User: How does this nanobody sit on its target, an L,D-transpeptidase catalytic domain-containing protein from Bacillota?

Target: MPSYNIRVSIERLRLDLLDGNEVVRSYPVALGKLATSTPQGNFTIISKVPYPNSYPGGPLSVFGTYWLGLSKPHYGIHGTNNPSSIGHYVSHGCIRMYNEDVNALAKIVPIGTPVRIRQK

Starting nanobody: EVQLLESGGGLVQPGGSLRLSCAASGRLSSVISMAWFRQAPGKERELVSEIFFFGETNYADSVKGRFTISRDNSKNTLYLQMNSLKPEDTAVYYCNALDQVGTTLVDYWGQGTLVTVSS

Predicted structure:
């Protein structure tokens, strides 16, 4: 049985999917700029929502194609309507992924998956 | 129960300005975003502008540079400043809040406020 967990490295701008201690996937992300930095800590995924219902008709939403809510209120891992932002510190604190990457991640990880966000 | 109530609509001449307000009654749990949508007669509802909880904004191309979305200090009220109004902006404007309630994403919608721009 997989023991999925997620590690986000702020300094590397990467989200790693782990099975136990083994990195099985790694994705580039956009993270919060200095004034609105992405919070460090231990969290869990508490919701998984493809295409929020309030934004029918495509990728115009800042959430892109998927929202993975975190146990820290107001924060999530989500897609983007601005793929050029990936790899930069430009968000207001949420973790942005390419739409294809967040869709792939969402297919793998269940609600309750641990998410560790660290500088390194 | 959360309810959204829009106000500030009305009749205005082309080139004029209006400021829409949306007040939330009740307690939002974990707001993700708030937004303005509009629906003109015979057309589908369309996104006008959205503001993410931490302040990032997005605008439809048709309103960029003319409309400004904002929230007040209390985070209970959403605004849309509409400048340089055109007849094409005539529509019922709806307030939306996207809220994460436990493991569920919930949409709240207001009843709408009519904006008429007549030449």
């Amino acid at each position: 049985m997989p023991s999925y967990n997620i590690r986000v490295s702020i300094e590397r701008l990467r989200l790693d999917l782990l099975d136990g201690n083994e990195v099985v996937r790694s994705y580039p992300v956009a993270l919060g700029k200095l004034a609105t930095s992405t919070p460090q800590g231990n969290f869990t995924i508490i919701s998984k929502v493809p295409y929020p219902n309030s934004y029918p008709g495509g990728p115009l939403s800042v959430f892109g194609t998927y929202w993975l809510g975190l146990s820290k209120p107001h924060y999530g891992i989500h897609g983007t309507n601005n793929p050029s932002s990936i790899g930069h510190y430009v968000s207001h604190g949420c973790i942005r992924m390419y739409n294809e990457d967040v869709n792939a991640l969402a297919k793998i990880v269940p609600i309750g998956t641990p998410v560790r966000i660290r500088q390194k | 129960e959360v309810q959204l109530l829009e106000s500030g609509g009305g009749l205005v001449q082309p080139g004029g300005s209006l400021r829409l307000s949306c007040a939330a009654s009740g307690r939002l749990s974990s707001v993700i975003s708030m937004a303005w949508f509009r629906q003109a007669p015979g057309k589908e509802r369309e996104l006008v502008s959205e503001i993410f909880f931490f302040g990032e904004t997005n605008y439809a191309d048709s309103v960029k540079g003319r409309f400004t979305i904002s929230r007040d200090n209390s985070k209970n009220t959403l605004y849309l400043q509409m400048n340089s109004l055109k007849p094409e902006d005539t529509a019922v404007y709806y307030c939306n809040a996207l809220d994460q309630v436990g493991t569920t994403l919930v949409d709240y919608w207001g009843q709408g406020t009519l904006v008429t721009v007549s030449s």

Expert: Every structure and every gain, loss or tie described here is computed, not measured. Numbering is sequential along each chain, with no antibody scheme.

The nanobody's CDR1 and CDR2 lie against target loops bearing V62, F63, H74, Y75 and H92, and its E56 forms a salt bridge with target R96. CDR3 reaches the target's strand residues I46, S47, V49 and W67, while framework F37 and W109 touch target Y55 and S54. This design is the first running best.

User: What happens to predicted binding with I32F, N58D and D107F?

Expert: It weakens. Originally, I32 packs against target F63 and W67, N58 hydrogen-bonds to target L60's backbone, and D107 bonds to target S54. The variant has no reliable pose, so crowding by the new rings is only a guess.

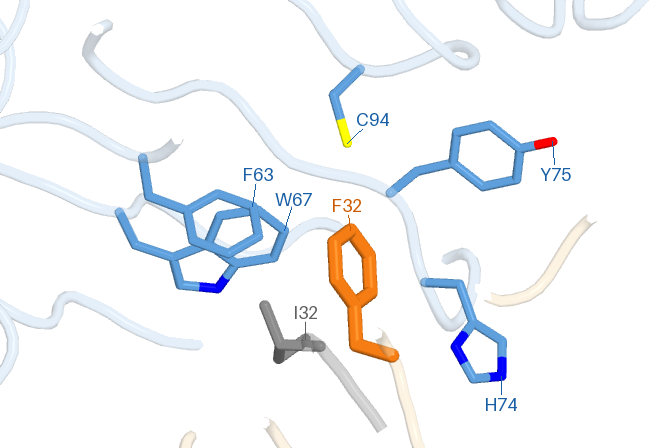
I32F near target F63 and W67, with the old side chain gray, the new one orange and target residues blue. Here and below, any dashes link polar atoms that lie close in one sampled model; the text goes by what most predictions agree on, which may be fewer bonds.

User: Does the N58Q, Q100N variant outperform the running best?

Expert: No, it is predicted to underperform. In CDR3, Q100 hydrogen-bonds to target S47 and W67. Both changes keep an amide but alter its reach, which may misplace such bonds, though the new contacts are uncertain.

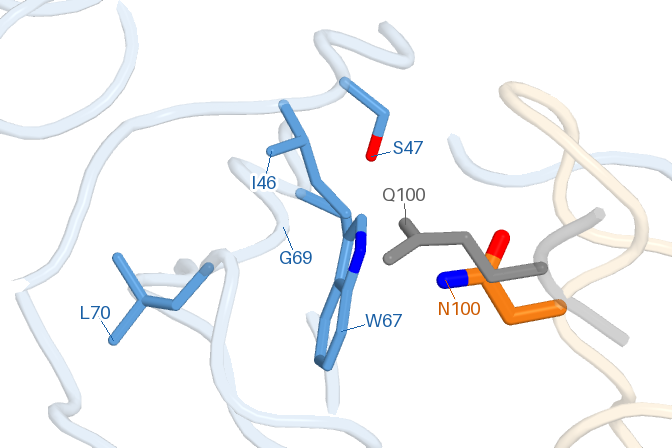
Q100N near target I46, S47 and W67.

User: Is S33D with F54Y predicted to be the better binder?

Expert: No, predicted worse, with no clear placement. S33 sits against target F63, where a charge could be costly to bury. F54 nestles among target H74, Y75 and H92, perhaps without room for a hydroxyl.

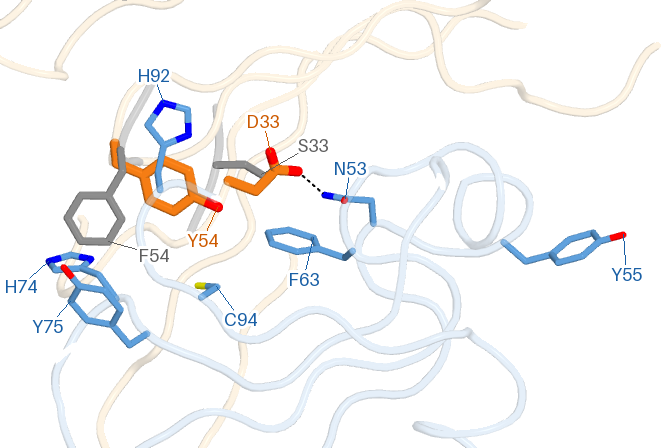
F54Y and S33D near target F63, H74, Y75 and H92.

User: What happens if we go with F53L and E56R?

Expert: Predicted binding gets weaker, and the pose is unresolved. F53L removes a ring that lies against target H74. E56R replaces target R96's salt-bridge partner with another positive charge, plausibly causing repulsion.

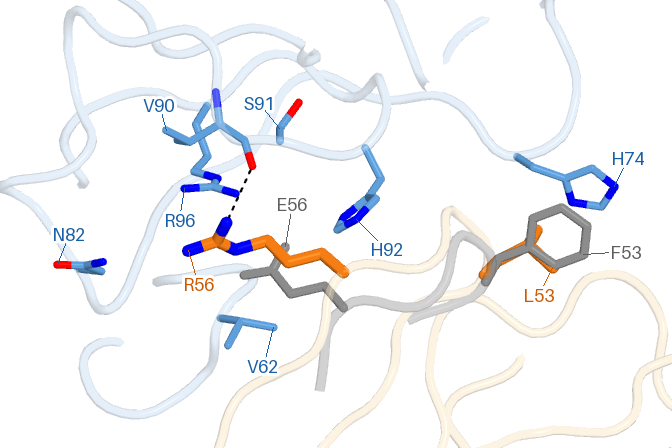
E56R and F53L near target H74, H92 and R96.

User: Do F52W and F54T beat the running best?

Expert: No, they fall short in the prediction, without a dependable pose. Tryptophan may be too bulky where F52 meets target V62 and F63, and threonine too small to replace F54 against target Y75 and H92.

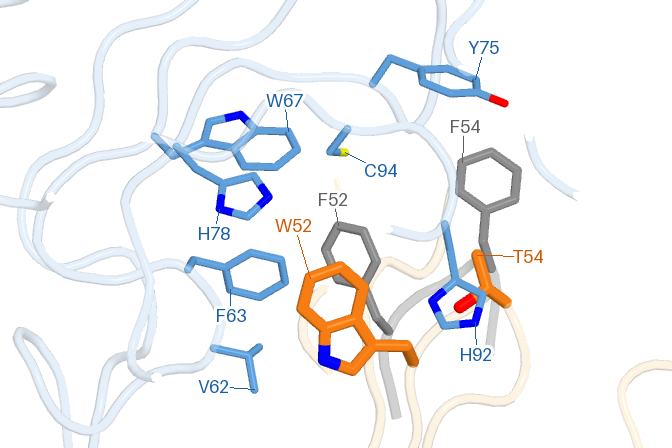
F52W and F54T near target V62, F63, Y75 and H92.

User: Is E50K, E56A and Q100N predicted to be a better combination?

Expert: No, worse. E50, in CDR2, hydrogen-bonds to target V62's backbone, and lysine cannot accept a hydrogen bond as glutamate does. Alanine cannot pair with target R96, and Q100 is shortened again. With the placement unknown, any of these could matter.

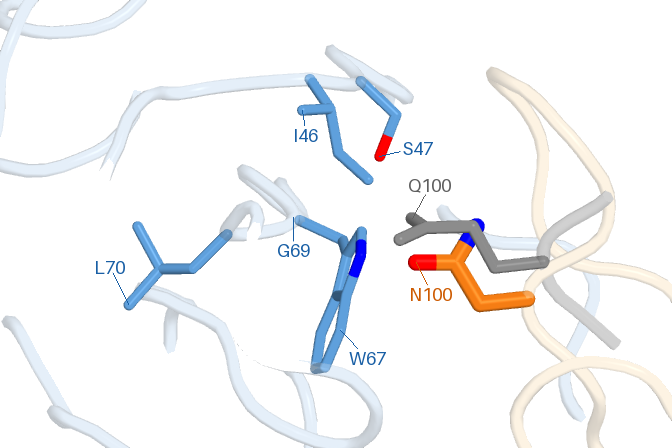
Q100N beside target S47 and W67.

User: How does binding respond to S33N and F53R?

Expert: It is expected to weaken. Larger or charged polar groups may poorly replace S33 against target F63 and F53 against target H74, but no trustworthy pose emerges to confirm that.

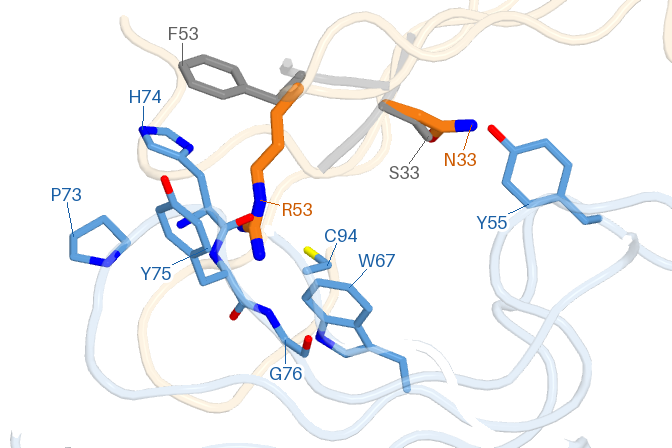
F53R and S33N near target Y55 and H74, with the variant laid onto the earlier design's pose.

User: Does S33V with F53W and D107G outperform the running best?

Expert: No, it is modelled to underperform, and its position is unclear. The first two add bulk beside target F63 and H74, possibly too much. Glycine removes the side chain that bonds to target S54.

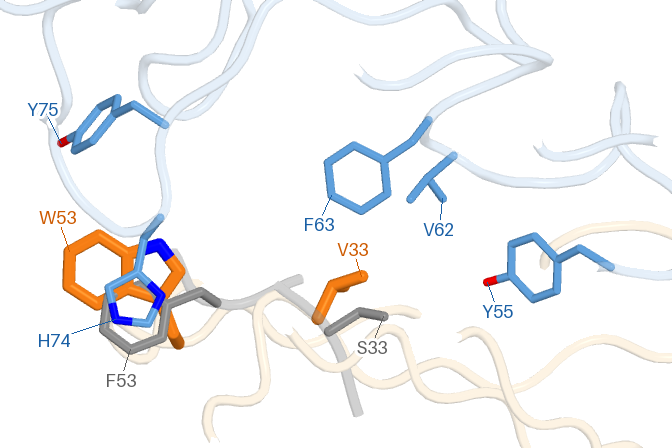
F53W and S33V near target F63 and H74.

User: Is the F53L, F54W, L98I variant predicted better?

Expert: No, predicted worse. It reshapes both rings beside target H74 and moves a branch on L98, the CDR3 residue contacting target P52 and F63. Shape may matter beyond hydrophobicity, although the variant cannot be placed reliably.

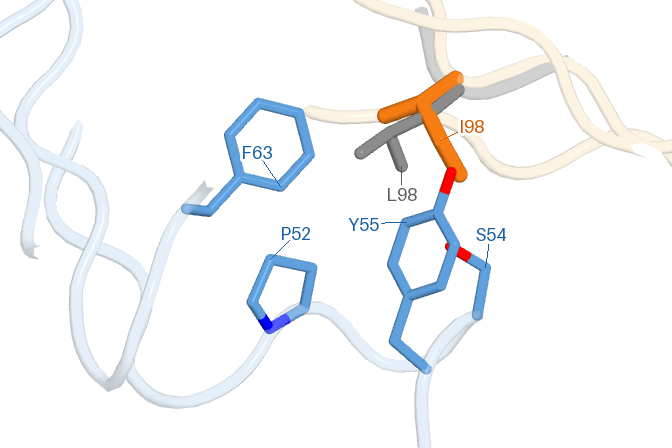
L98I near target P52 and F63, with the variant laid onto the earlier design's pose.

User: What happens to binding with F52M, E56D and N58S?

Expert: It is predicted to improve, making this the running best. M52 keeps target V62 and F63 and also reaches H78 and C94, perhaps through its flexibility. D56 retains the salt bridge to target R96 and adds a hydrogen bond to H92. S58 still bonds to target L60's backbone but leaves V62.

Elsewhere, E50 gains target S61, while F37 loses target Y55, and the bonds from Q100 to target W67 and D107 to target S54 disappear. No single change can take the credit.

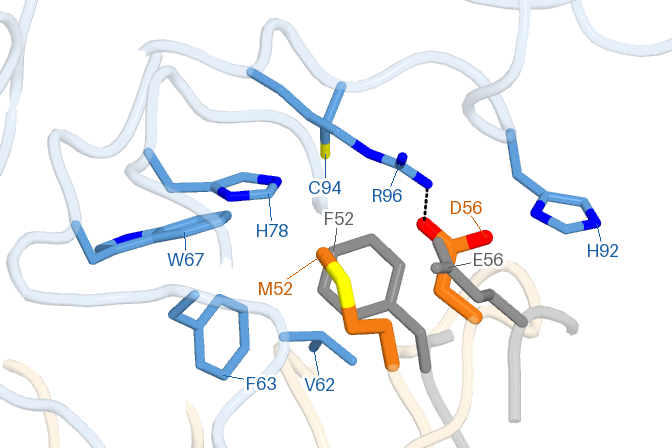
F52M and E56D near target F63, H78, H92, C94 and R96.

User: Does adding S29F, T57M and D107N outperform that design?

Expert: Yes, it does in the prediction, and all three carry forward. Positions 29 and 107 have no lasting target contact before or after, and 57 only grazes target V62. D56 gains a bond to target H92's backbone as S58 loses its bond to target L60. These contacts don't explain the gain.

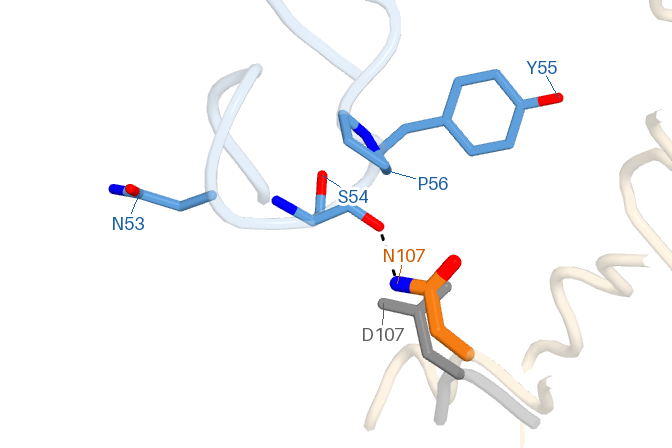
D107N near target S54, Y55 and P56.

User: Are S33A and M52D predicted to make a better binder?

Expert: Yes, predicted better, so both join the running best. A33 still meets target F63, without a hydroxyl to bury. D52 keeps only F63, giving up target V62, H78 and C94.

Meanwhile, F54 reaches target C94, L98 meets target F63, and F29's backbone bonds to target H74 in place of S30 and V31. Smaller side chains may let their neighbours settle closer, though a benefit from the new charge isn't evident.

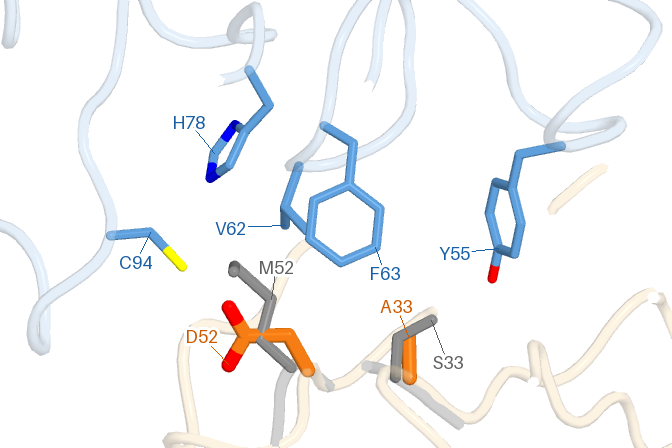
M52D and S33A near target V62, F63, H78 and C94.

User: What happens if we take F29L, F53Y and L105M?

Expert: Predicted binding drops. L29 only brushes target H74, whose hydrogen bond returns to V31, while Y53 packs there as phenylalanine does. In CDR3, M105 keeps target V49 and gains S47 but loses S54 and W67, suggesting leucine fits better. L98 also loses target F63, and E50 its bond to target Y55.

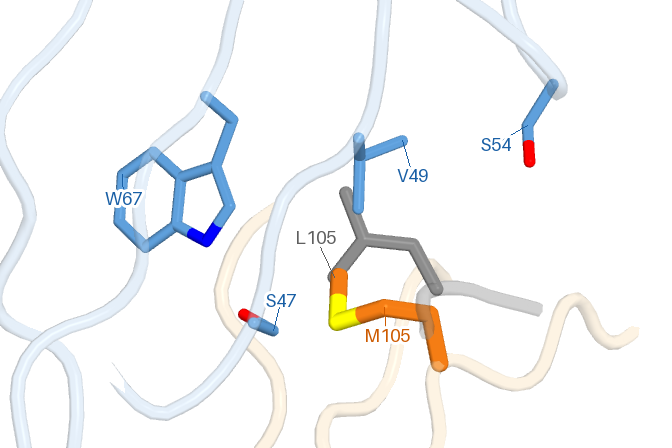
L105M near target S47, V49, S54 and W67.

User: Does the F29K, I32R, F54M variant outperform the running best?

Expert: No, it is predicted to underperform badly, with no credible pose. Arginine brings charge to I32's hydrophobic spot against target F63 and W67, and methionine removes the ring beside target Y75 and H92. Either could disrupt packing, and K29 might disturb the loop beside target H74.

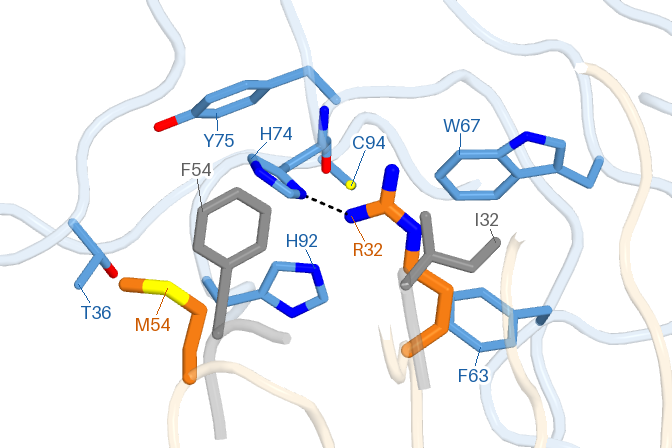
I32R and F54M near target F63, W67, Y75 and H92.

User: Is A33K with D52F and N107S predicted better?

Expert: No, far worse, and no convincing placement emerges. Two small residues against target F63 become large, while N107 has only marginal contacts to lose. The starting design accommodates F52, so lysine, alone or crowded by that ring, is the likelier problem.

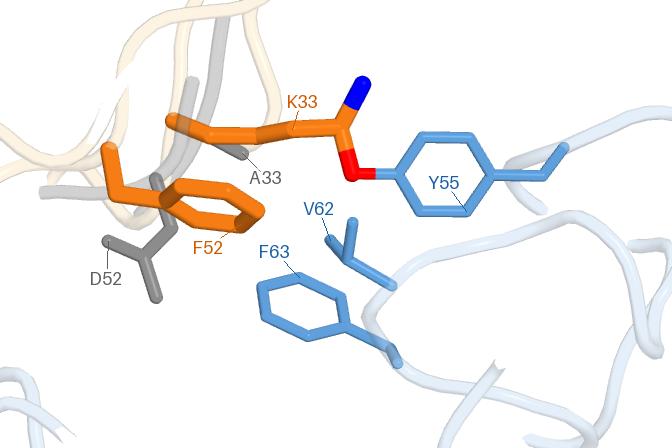
D52F and A33K near target Y55, V62 and F63.

User: What do D56L, L98V and T104V do to binding?

Expert: They are expected to weaken it. L56 still touches target H92 but forms neither the hydrogen bond nor the salt bridge to R96. The shorter V98 keeps target Y55 but loses F63, and position 104 remains peripheral. New packing on target Y55 and P56 apparently fails to compensate.

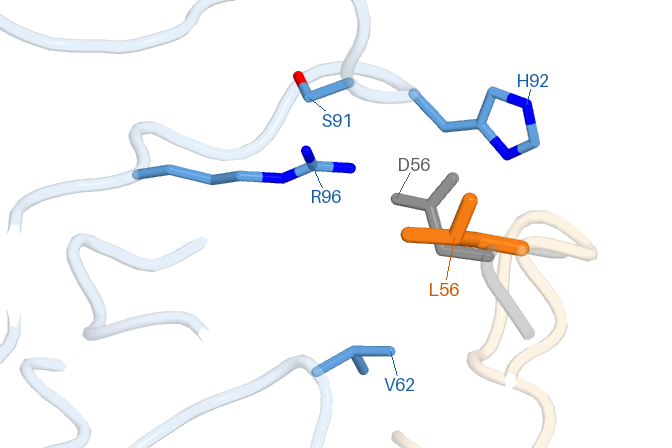
D56L near target H92 and R96.

User: Do D56E, S58Y and N107T outperform the running best?

Expert: No, they underperform by a wide predicted margin. E56 keeps the bonds to target H92 and R96, Y58 packs against target L60, which serine only skims, and T107 has no stable contact. Elsewhere, L98 loses target F63 and Q100 its bond to target W67. Tyrosine's bulk may shift the nanobody, but the local contacts don't explain so large a drop.

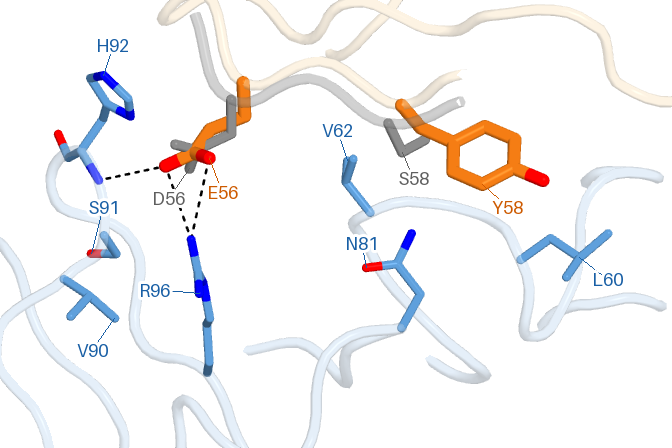
D56E and S58Y near target L60, H92 and R96.

User: Which design is best overall?

Expert: The one combining S29F, S33A, F52D, E56D, T57M, N58S and D107N. It is predicted to bind far better than the start, with moderate confidence in its interface.

Final nanobody: EVQLLESGGGLVQPGGSLRLSCAASGRLFSVIAMAWFRQAPGKERELVSEIDFFGDMSYADSVKGRFTISRDNSKNTLYLQMNSLKPEDTAVYYCNALDQVGTTLVNYWGQGTLVTVSS

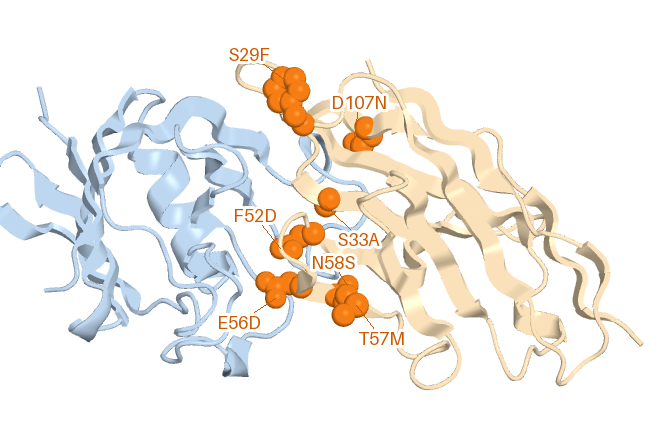
The final complex, with the target pale blue, the nanobody pale orange and side chains differing from the start as orange spheres.

User: What does this target want from a binder?

Expert: The predictions favor hydrophobic packing around target F63 and W67, supplied by binder I32, L98 and L105, with small residues at 33 and 52. They favor phenylalanines at binder 53 and 54 against target H74, with F54 also meeting Y75, H92 and C94.

The preferred polar anchors are binder D56 for target H92 and R96, E50 for target Y55, S61 and V62, and Q100 for target S47 and W67. Serine appears to suit binder 58.

The predictions discourage enlarging binder 33 or 58, putting positive charge at 32 or 50, removing the acid at 56, replacing either phenylalanine at 53 or 54, and shortening 98 or 100. Since every variant combines changes, these single-position preferences remain inferences.